The target is the N,N'-diacetylchitobiose-specific phosphotransferase enzyme IIA component from Vibrionaceae: MSKIDLNENSPLLSEEYLMGLLCSAGNARSATMEAMRHARTGDIEESLKLLDQADEMLNKVHKDQTYLIGLDEGEGKIKMTLILTHIQDHIMTGMLCRDIASEIIELHKINRSK

The starting design is a 77-residue minibinder: SKYEEAEELIEELAKLNPERAERLRNILDRVAEHYQIFIRKAEAQGADEAKEYLEEMMEINFSVLIGFIRLAIAVNS

The site is mostly helical. At one end, target Ile69 and Asp72 lead into a loop carrying Met80. In the middle, target Asp89 lies beside Met92, Thr93 and Leu96, and at the far end target Asp99 and Glu103 mix with Ile100 and Leu107. The binder covers this surface with its second and third helices.

All structures and binding effects here are computed rather than measured, and may be mistaken. Each candidate mutates the best design so far, and residues belong to the binder unless identified as the target's.

## Candidate 1

Adding Tyr35Phe/Met57Gln/Val64Ala is predicted to weaken binding. In the starting design, Tyr35 on helix 2 hydrogen-bonds to target Asp89, while Met57 and Val64 on helix 3 rest against target Asp89 and Leu96. Phenylalanine lacks the bonding hydroxyl and alanine offers less nonpolar surface, but the candidate cannot be placed reliably on the target, so the cause is uncertain.

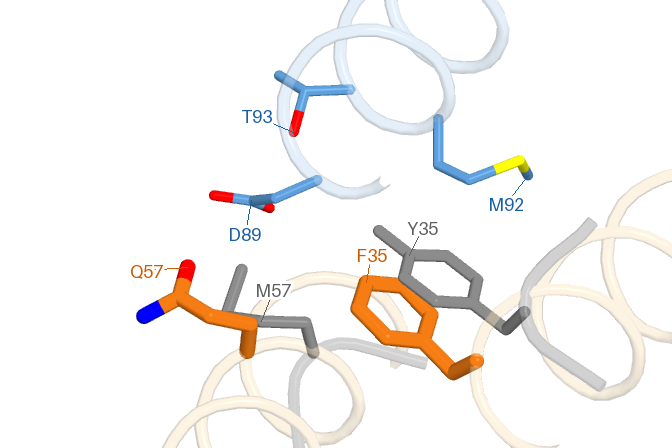
Tyr35Phe and Met57Gln, with old side chains in gray, new ones in orange, and target Asp89, Met92 and Thr93 in blue. In every panel, a dashed line is a polar contact in that particular model; the description keeps to bonds found in a majority of the models.

## Candidate 2

Met57Arg yields a binder expected to be much tighter than the starting design. Methionine merely lies against target Asp89, whereas arginine keeps that contact and adds a salt bridge. A long, positively charged side chain probably suits this acidic spot. The mutation is carried forward.

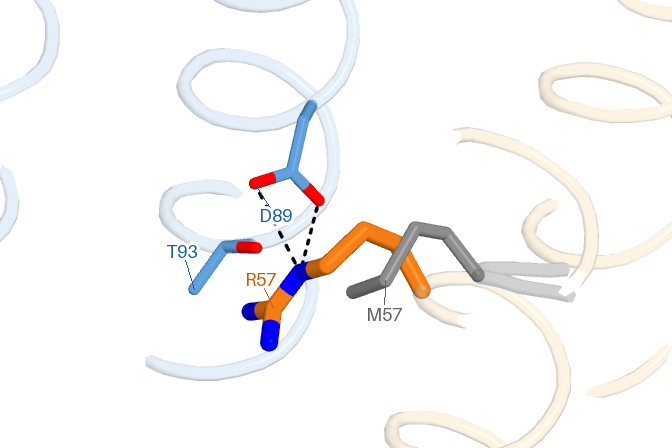
Met57Arg beside target Asp89 and Thr93.

## Candidate 3

With Ala42Leu/Glu49Asn/Leu65His applied, predicted binding is greatly reduced. Beforehand, Ala42 on helix 2 sits against target Met80, and Glu49 and Leu65 on helix 3 graze target Leu82 and Leu96. Leucine may be too bulky at position 42, though no dependable model of the complex emerges to test this.

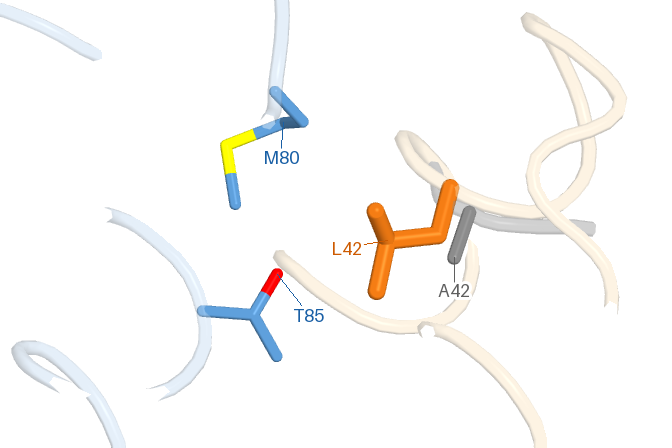
Ala42Leu beside target Met80 and Thr85.

## Candidate 4

Relative to the best design so far, Gln45Asn makes the modelled interaction much weaker. Gln45 on helix 2 hydrogen-bonds to the backbone of target Ile78 and Met80. Asparagine, one methylene shorter, hardly reaches this loop, and Ala42 loses its contact with target Met80. In this setting, the shorter amide appears unable to anchor the loop.

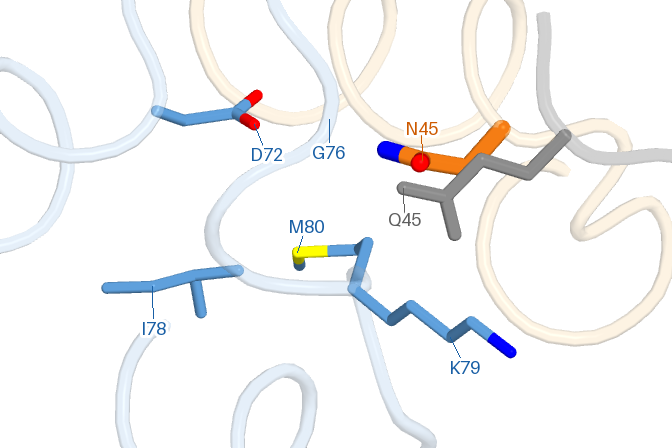
Gln45Asn with target Gly76, Ile78, Lys79 and Met80.

## Candidate 5

His34Asn/Asn61Asp/Leu65Glu is predicted to be highly detrimental to binding. His34 on helix 2 bonds to the backbone of target Gln88 and touches target Met92, while Asn61 and, more faintly, Leu65 meet target Leu96. The candidate has no reliable bound structure. Placing carboxylates against a nonpolar patch is plausibly costly, as is losing the histidine's contacts.

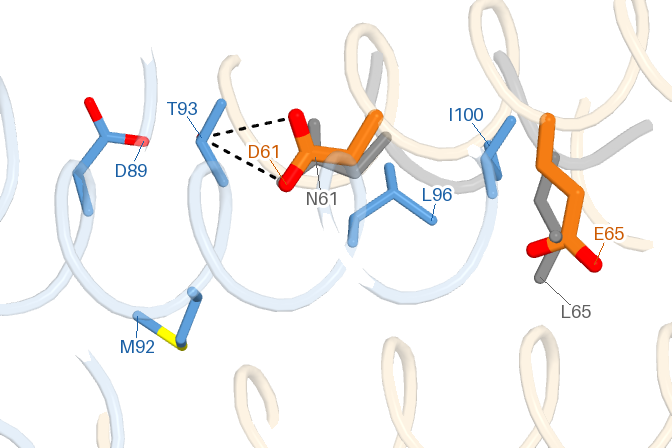
Asn61Asp and Leu65Glu with target Thr93, Leu96 and Ile100.

## Candidate 6

In terms of predicted binding, Arg20Val/Ile60Glu is a large improvement. Valine on helix 2 gives up arginine's salt bridge to target Glu103 and its contact with target Leu107, and position 60 makes no lasting contact before or after. Elsewhere, Arg30 reaches target Met92, and Lys41 gains hydrogen bonds to the backbone of target Asp72 and Gly74. The mutated residues' own contacts do not explain the gain. Both mutations are kept.

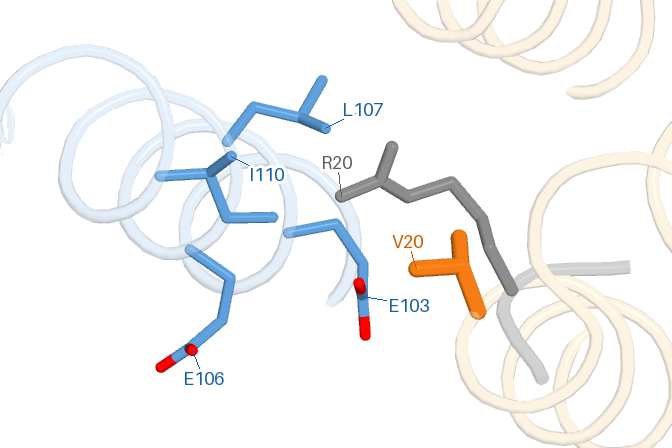
Arg20Val near target Glu103, Glu106 and Leu107.

## Candidate 7

Adding Ile27Lys/Lys41Met, both on helix 2, is expected to make binding much weaker. Position 27 stays against target Asp99. Met41 lies on target Ile78 and Met80 but forfeits lysine's salt bridge to target Asp72 and its backbone hydrogen bonds, and Arg30 and Gln45 also lose contacts. The effects of the two mutations cannot be separated here.

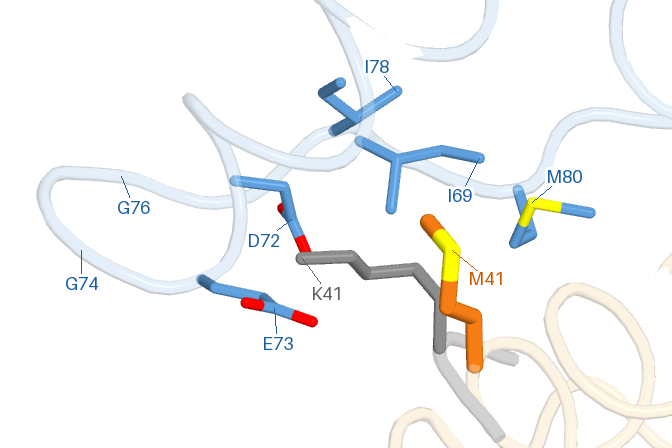
Lys41Met among target Asp72, Gly74, Ile78 and Met80.

## Candidate 8

Val31Met/Tyr35Asn/Ala44Asn gives a binder predicted to be far looser than the best design so far. Val31 and Tyr35 both cover target Met92, Tyr35 also bonds to target Asp89, and Ala44 only brushes target Glu75. Losing the tyrosine is a reasonable suspect, as in candidate 1, but again there is no trustworthy complex to inspect.

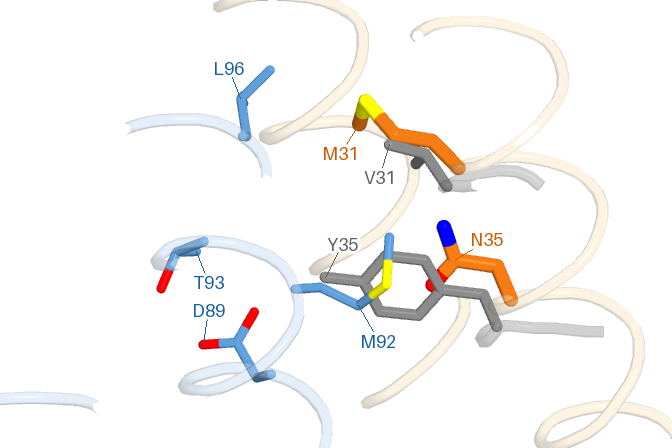
Tyr35Asn and Val31Met with target Asp89, Met92 and Leu96.

## Candidate 9

With Val31Thr/His34Pro/Lys41Met applied, computed binding is enhanced. Thr31 withdraws from target Met92, while Pro34 stays against it but loses histidine's bond to target Gln88. Met41 trades lysine's polar bonds for packing against target Asp72, Ile78 and Met80. Arg30 and Tyr35 lose some packing, but Tyr35 gains a hydrogen bond to target Thr93, and Phe38 now reaches target Gln65 and Met92.

Proline can bend a helix, so helix 2 may have settled differently. Since Lys41Met also appears in candidate 7, the accompanying mutations evidently matter. All three are carried forward.

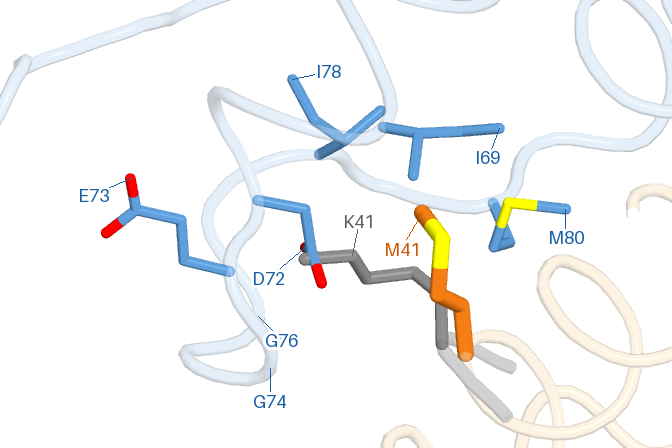
Lys41Met with target Ile69, Asp72, Ile78 and Met80.

## Candidate 10

Relative to the best design so far, Val20Ile/Phe68Met/Val75Leu leaves the modelled interaction about as strong. Phe68 on helix 3 spans target Ile100, Glu103, Ile104 and Leu107, of which methionine retains only Glu103. Ile20 makes no stable contact, but Leu75 settles on target Leu107, perhaps compensating. The mutations are not kept.

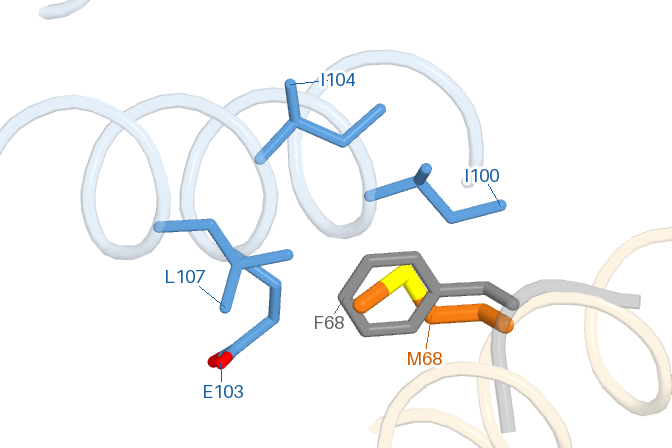
Phe68Met with target Ile100, Glu103, Ile104 and Leu107.

## Candidate 11

Glu43Ala/Ala44Lys/Gln45Asn, late in helix 2, is predicted to benefit binding. Position 43 stays clear of the target, while Lys44 now lies against target Glu75, a complementary charge. Asn45 hydrogen-bonds to the backbone of target Gly76 as well as Ile78 and Met80, and Phe38 gains contact with target Leu68.

The same asparagine loses hold of this loop in candidate 4. Its new neighbours, or the mutations adopted since, presumably bring it within reach. This candidate becomes the best design so far.

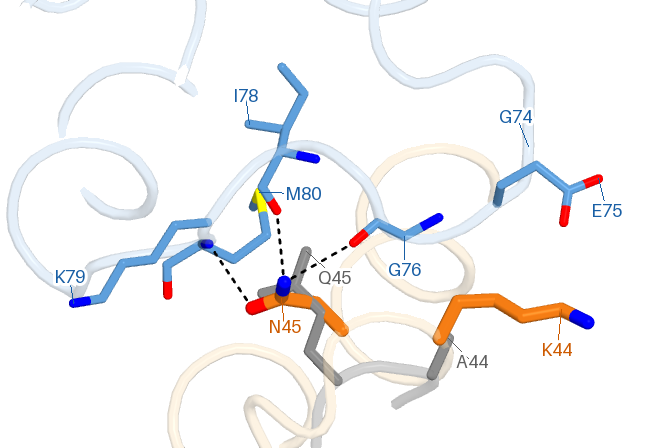
Gln45Asn and Ala44Lys with target Glu75, Gly76, Ile78 and Met80.

## Candidate 12

For predicted binding, Phe38Ile/Leu65Trp is a step backward. The Phe38 ring on helix 2 touches target Gln65, Leu68, Ile69, Met80, Gln88 and Met92, whereas isoleucine reaches only target Ile69 and Gln88. Trp65 adds contact with target Leu96, apparently too little to replace the ring's broad packing.

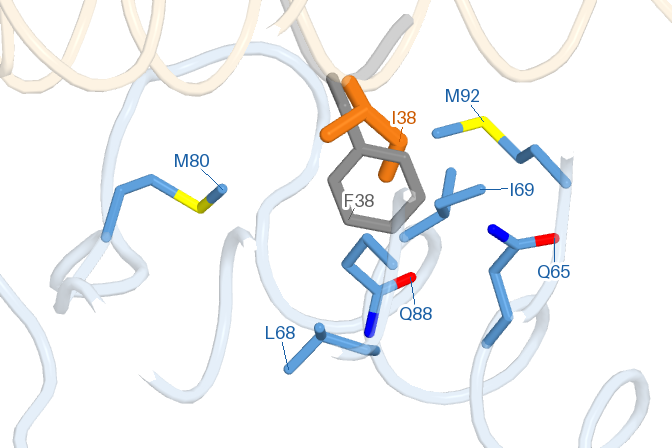
Phe38Ile among target Gln65, Leu68, Ile69, Met80, Gln88 and Met92.

## Candidate 13

Adding Leu24Lys/Arg30Phe is expected to weaken binding severely. On helix 2, Leu24 rests on target Glu103 and Arg30 forms a salt bridge with target Asp99. Phenylalanine cannot pair with that charge, which may contribute, but the candidate's placement is too uncertain to tell.

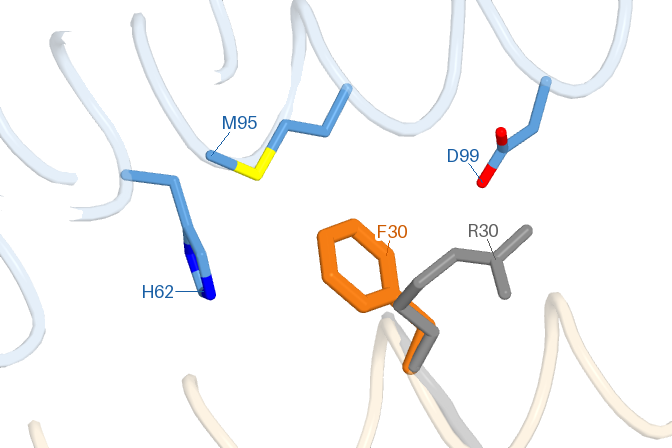
Arg30Phe, laid onto the earlier design's pose, with target His62, Met95 and Asp99.

## Candidate 14

Tyr35Arg/Arg57Ser/Phe68Ala yields a binder predicted to be looser. Arg35 forms a salt bridge to target Asp89 and retains contact with target Met92 and Thr93, while Ser57 offers only a hydrogen bond to that aspartate. Ala68 touches just target Ile100. Moving the charge to position 35 seems not to offset the shorter side chains at 57 and 68.

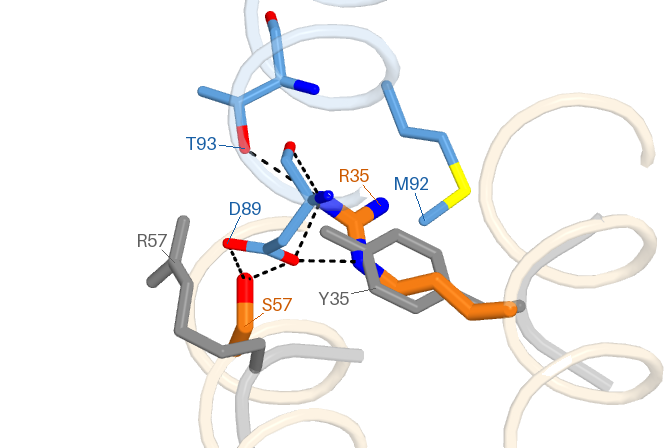
Tyr35Arg and Arg57Ser with target Asp89, Met92 and Thr93.

## Candidate 15

With Arg23His applied, computed binding is roughly maintained. Arg23 on helix 2 forms a salt bridge with target Glu103, which histidine scarcely touches, and Leu24 loses contact with the same glutamate. This peripheral ion pair probably contributes little, as is common where water competes for the charges. Arg23 stays.

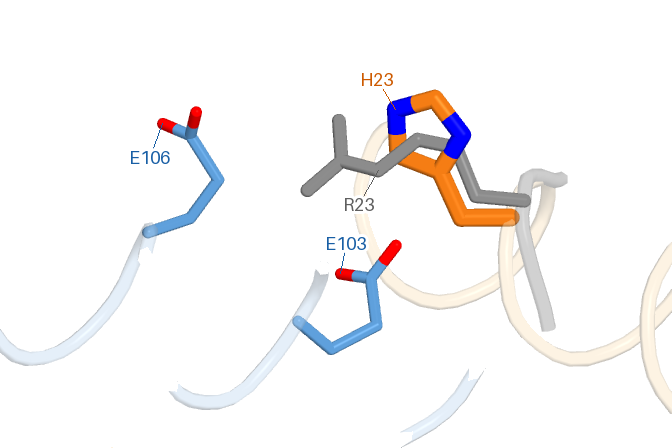
Arg23His near target Glu103 and Glu106.

## Candidate 16

Relative to the best design so far, Phe38Pro/Glu49Ser/Tyr53Trp makes the predicted interaction far weaker. Pro38 retains only target Ile69 and Gln88, and position 49 has little contact to lose. On helix 3, Trp53 preserves tyrosine's packing but not its hydrogen bonds to target His86 and Asp89. Tyr35 and Arg57 also let go of target Thr93. Damage to both the packing and the polar network may explain the size of the loss.

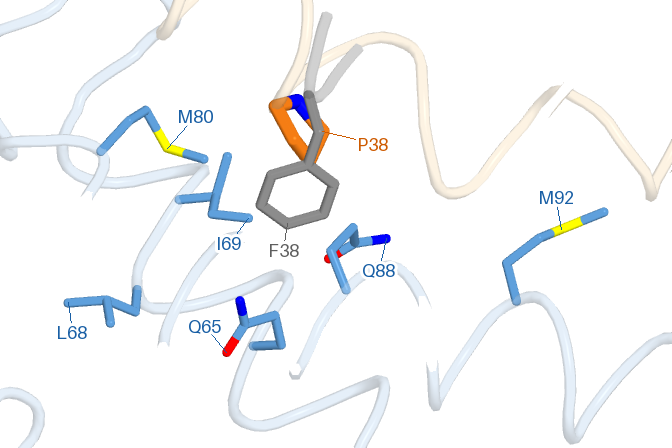
Phe38Pro among target Leu68, Ile69, Met80, Gln88 and Met92.

## Candidate 17

Ile27Tyr/Glu49Ile is predicted to be about neutral for binding. Tyr27 stays on target Asp99 and adds hydrogen bonds to target Ser102 and Glu103, although Arg23 loses its packing on the latter. Ile49 only skims target Leu82. The new bonds may simply replace bonds to water, and neither mutation is kept.

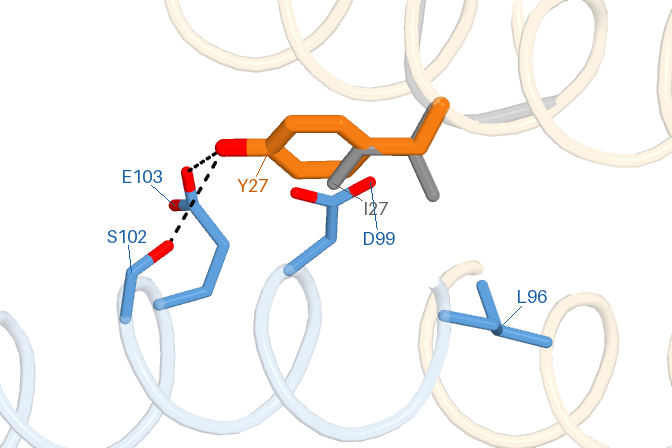
Ile27Tyr with target Asp99, Ser102 and Glu103.

## Candidate 18

In terms of modelled binding, Arg57Lys is neither a clear gain nor a clear loss. Lysine remains against target Asp89 without arginine's salt bridge or its hydrogen bond to target Thr93. Together with candidate 2, this suggests that nearby positive charge matters more than exact bonding geometry. Arg57 is retained.

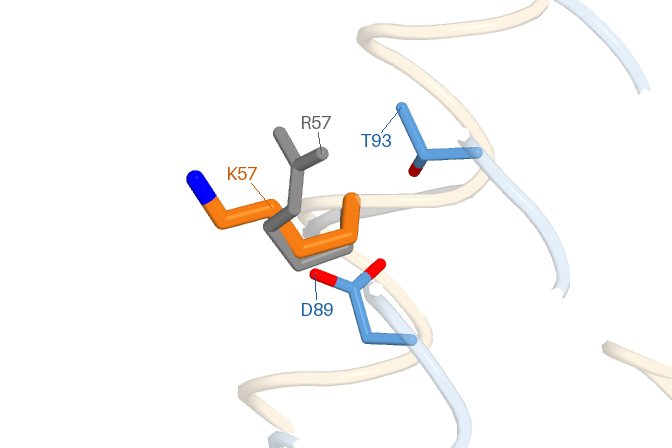
Arg57Lys beside target Asp89 and Thr93.

## Candidate 19

Adding Arg40Thr/Met41Arg/Glu49Val is expected to make binding weaker. Position 40 stays out of contact, Arg41 restores a salt bridge to target Asp72, and Val49 meets target Leu82. However, position 41 loses target Ile78, Phe38 loses target Leu68, and Asn45 loses its packing on target Lys79. A poorer fit around the loop may outweigh the new ion pair.

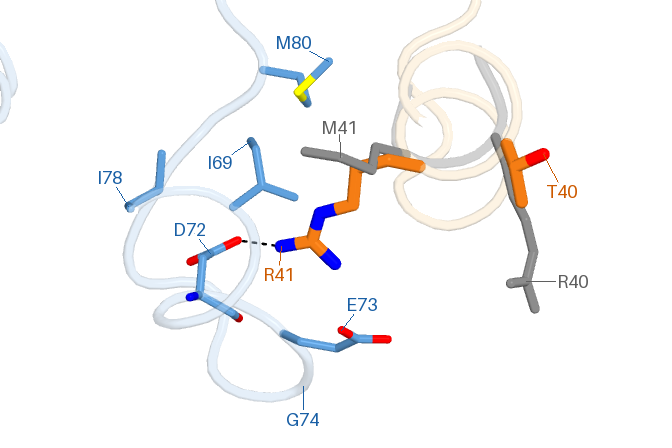
Met41Arg and Arg40Thr with target Ile69, Asp72, Ile78 and Met80.

## The resulting design

The best design overall is candidate 11, which is predicted to bind far more tightly than the starting design and also carries the mutations of candidates 2, 6 and 9: SKYEEAEELIEELAKLNPEVAERLRNILDRTAEPYQIFIRMAAKNGADEAKEYLEERMEENFSVLIGFIRLAIAVNS

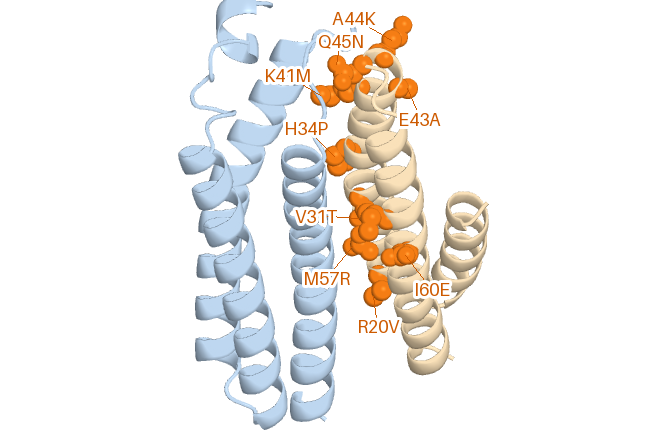
The final complex, with the target in pale blue, the binder in pale orange, and side chains that differ from the start as orange spheres.

## What the target wants from a binder

At the centre of the site, the predictions favor a long, positive side chain at position 57, either arginine or lysine, beside target Asp89. Met57Arg is the only gain traced to a single mutation. They also favor keeping Tyr35 and Tyr53, whose rings pack while their hydroxyls bond around the same aspartate, although these are changed only alongside other residues.

Toward the target's loop, the preferred pattern is a broad aromatic ring at 38, a small residue at 42, and an amide at 45 that reaches the loop's backbone. Whether glutamine or asparagine fits depends on the surrounding design, as does the choice of lysine or methionine at 41. At the far end, nonpolar packing from Leu65 and Phe68 and the pairing of Arg30 with target Asp99 appear worth keeping, though methionine at 68 is tolerated alongside Leu75. Polar bonds to target Glu103 seem to add little.

The predictions disfavor combinations that shrink Phe38, remove the central tyrosines, or put acidic side chains against target Leu96 and Ile100. They also give little reason to add a salt bridge at the expense of the packing around it.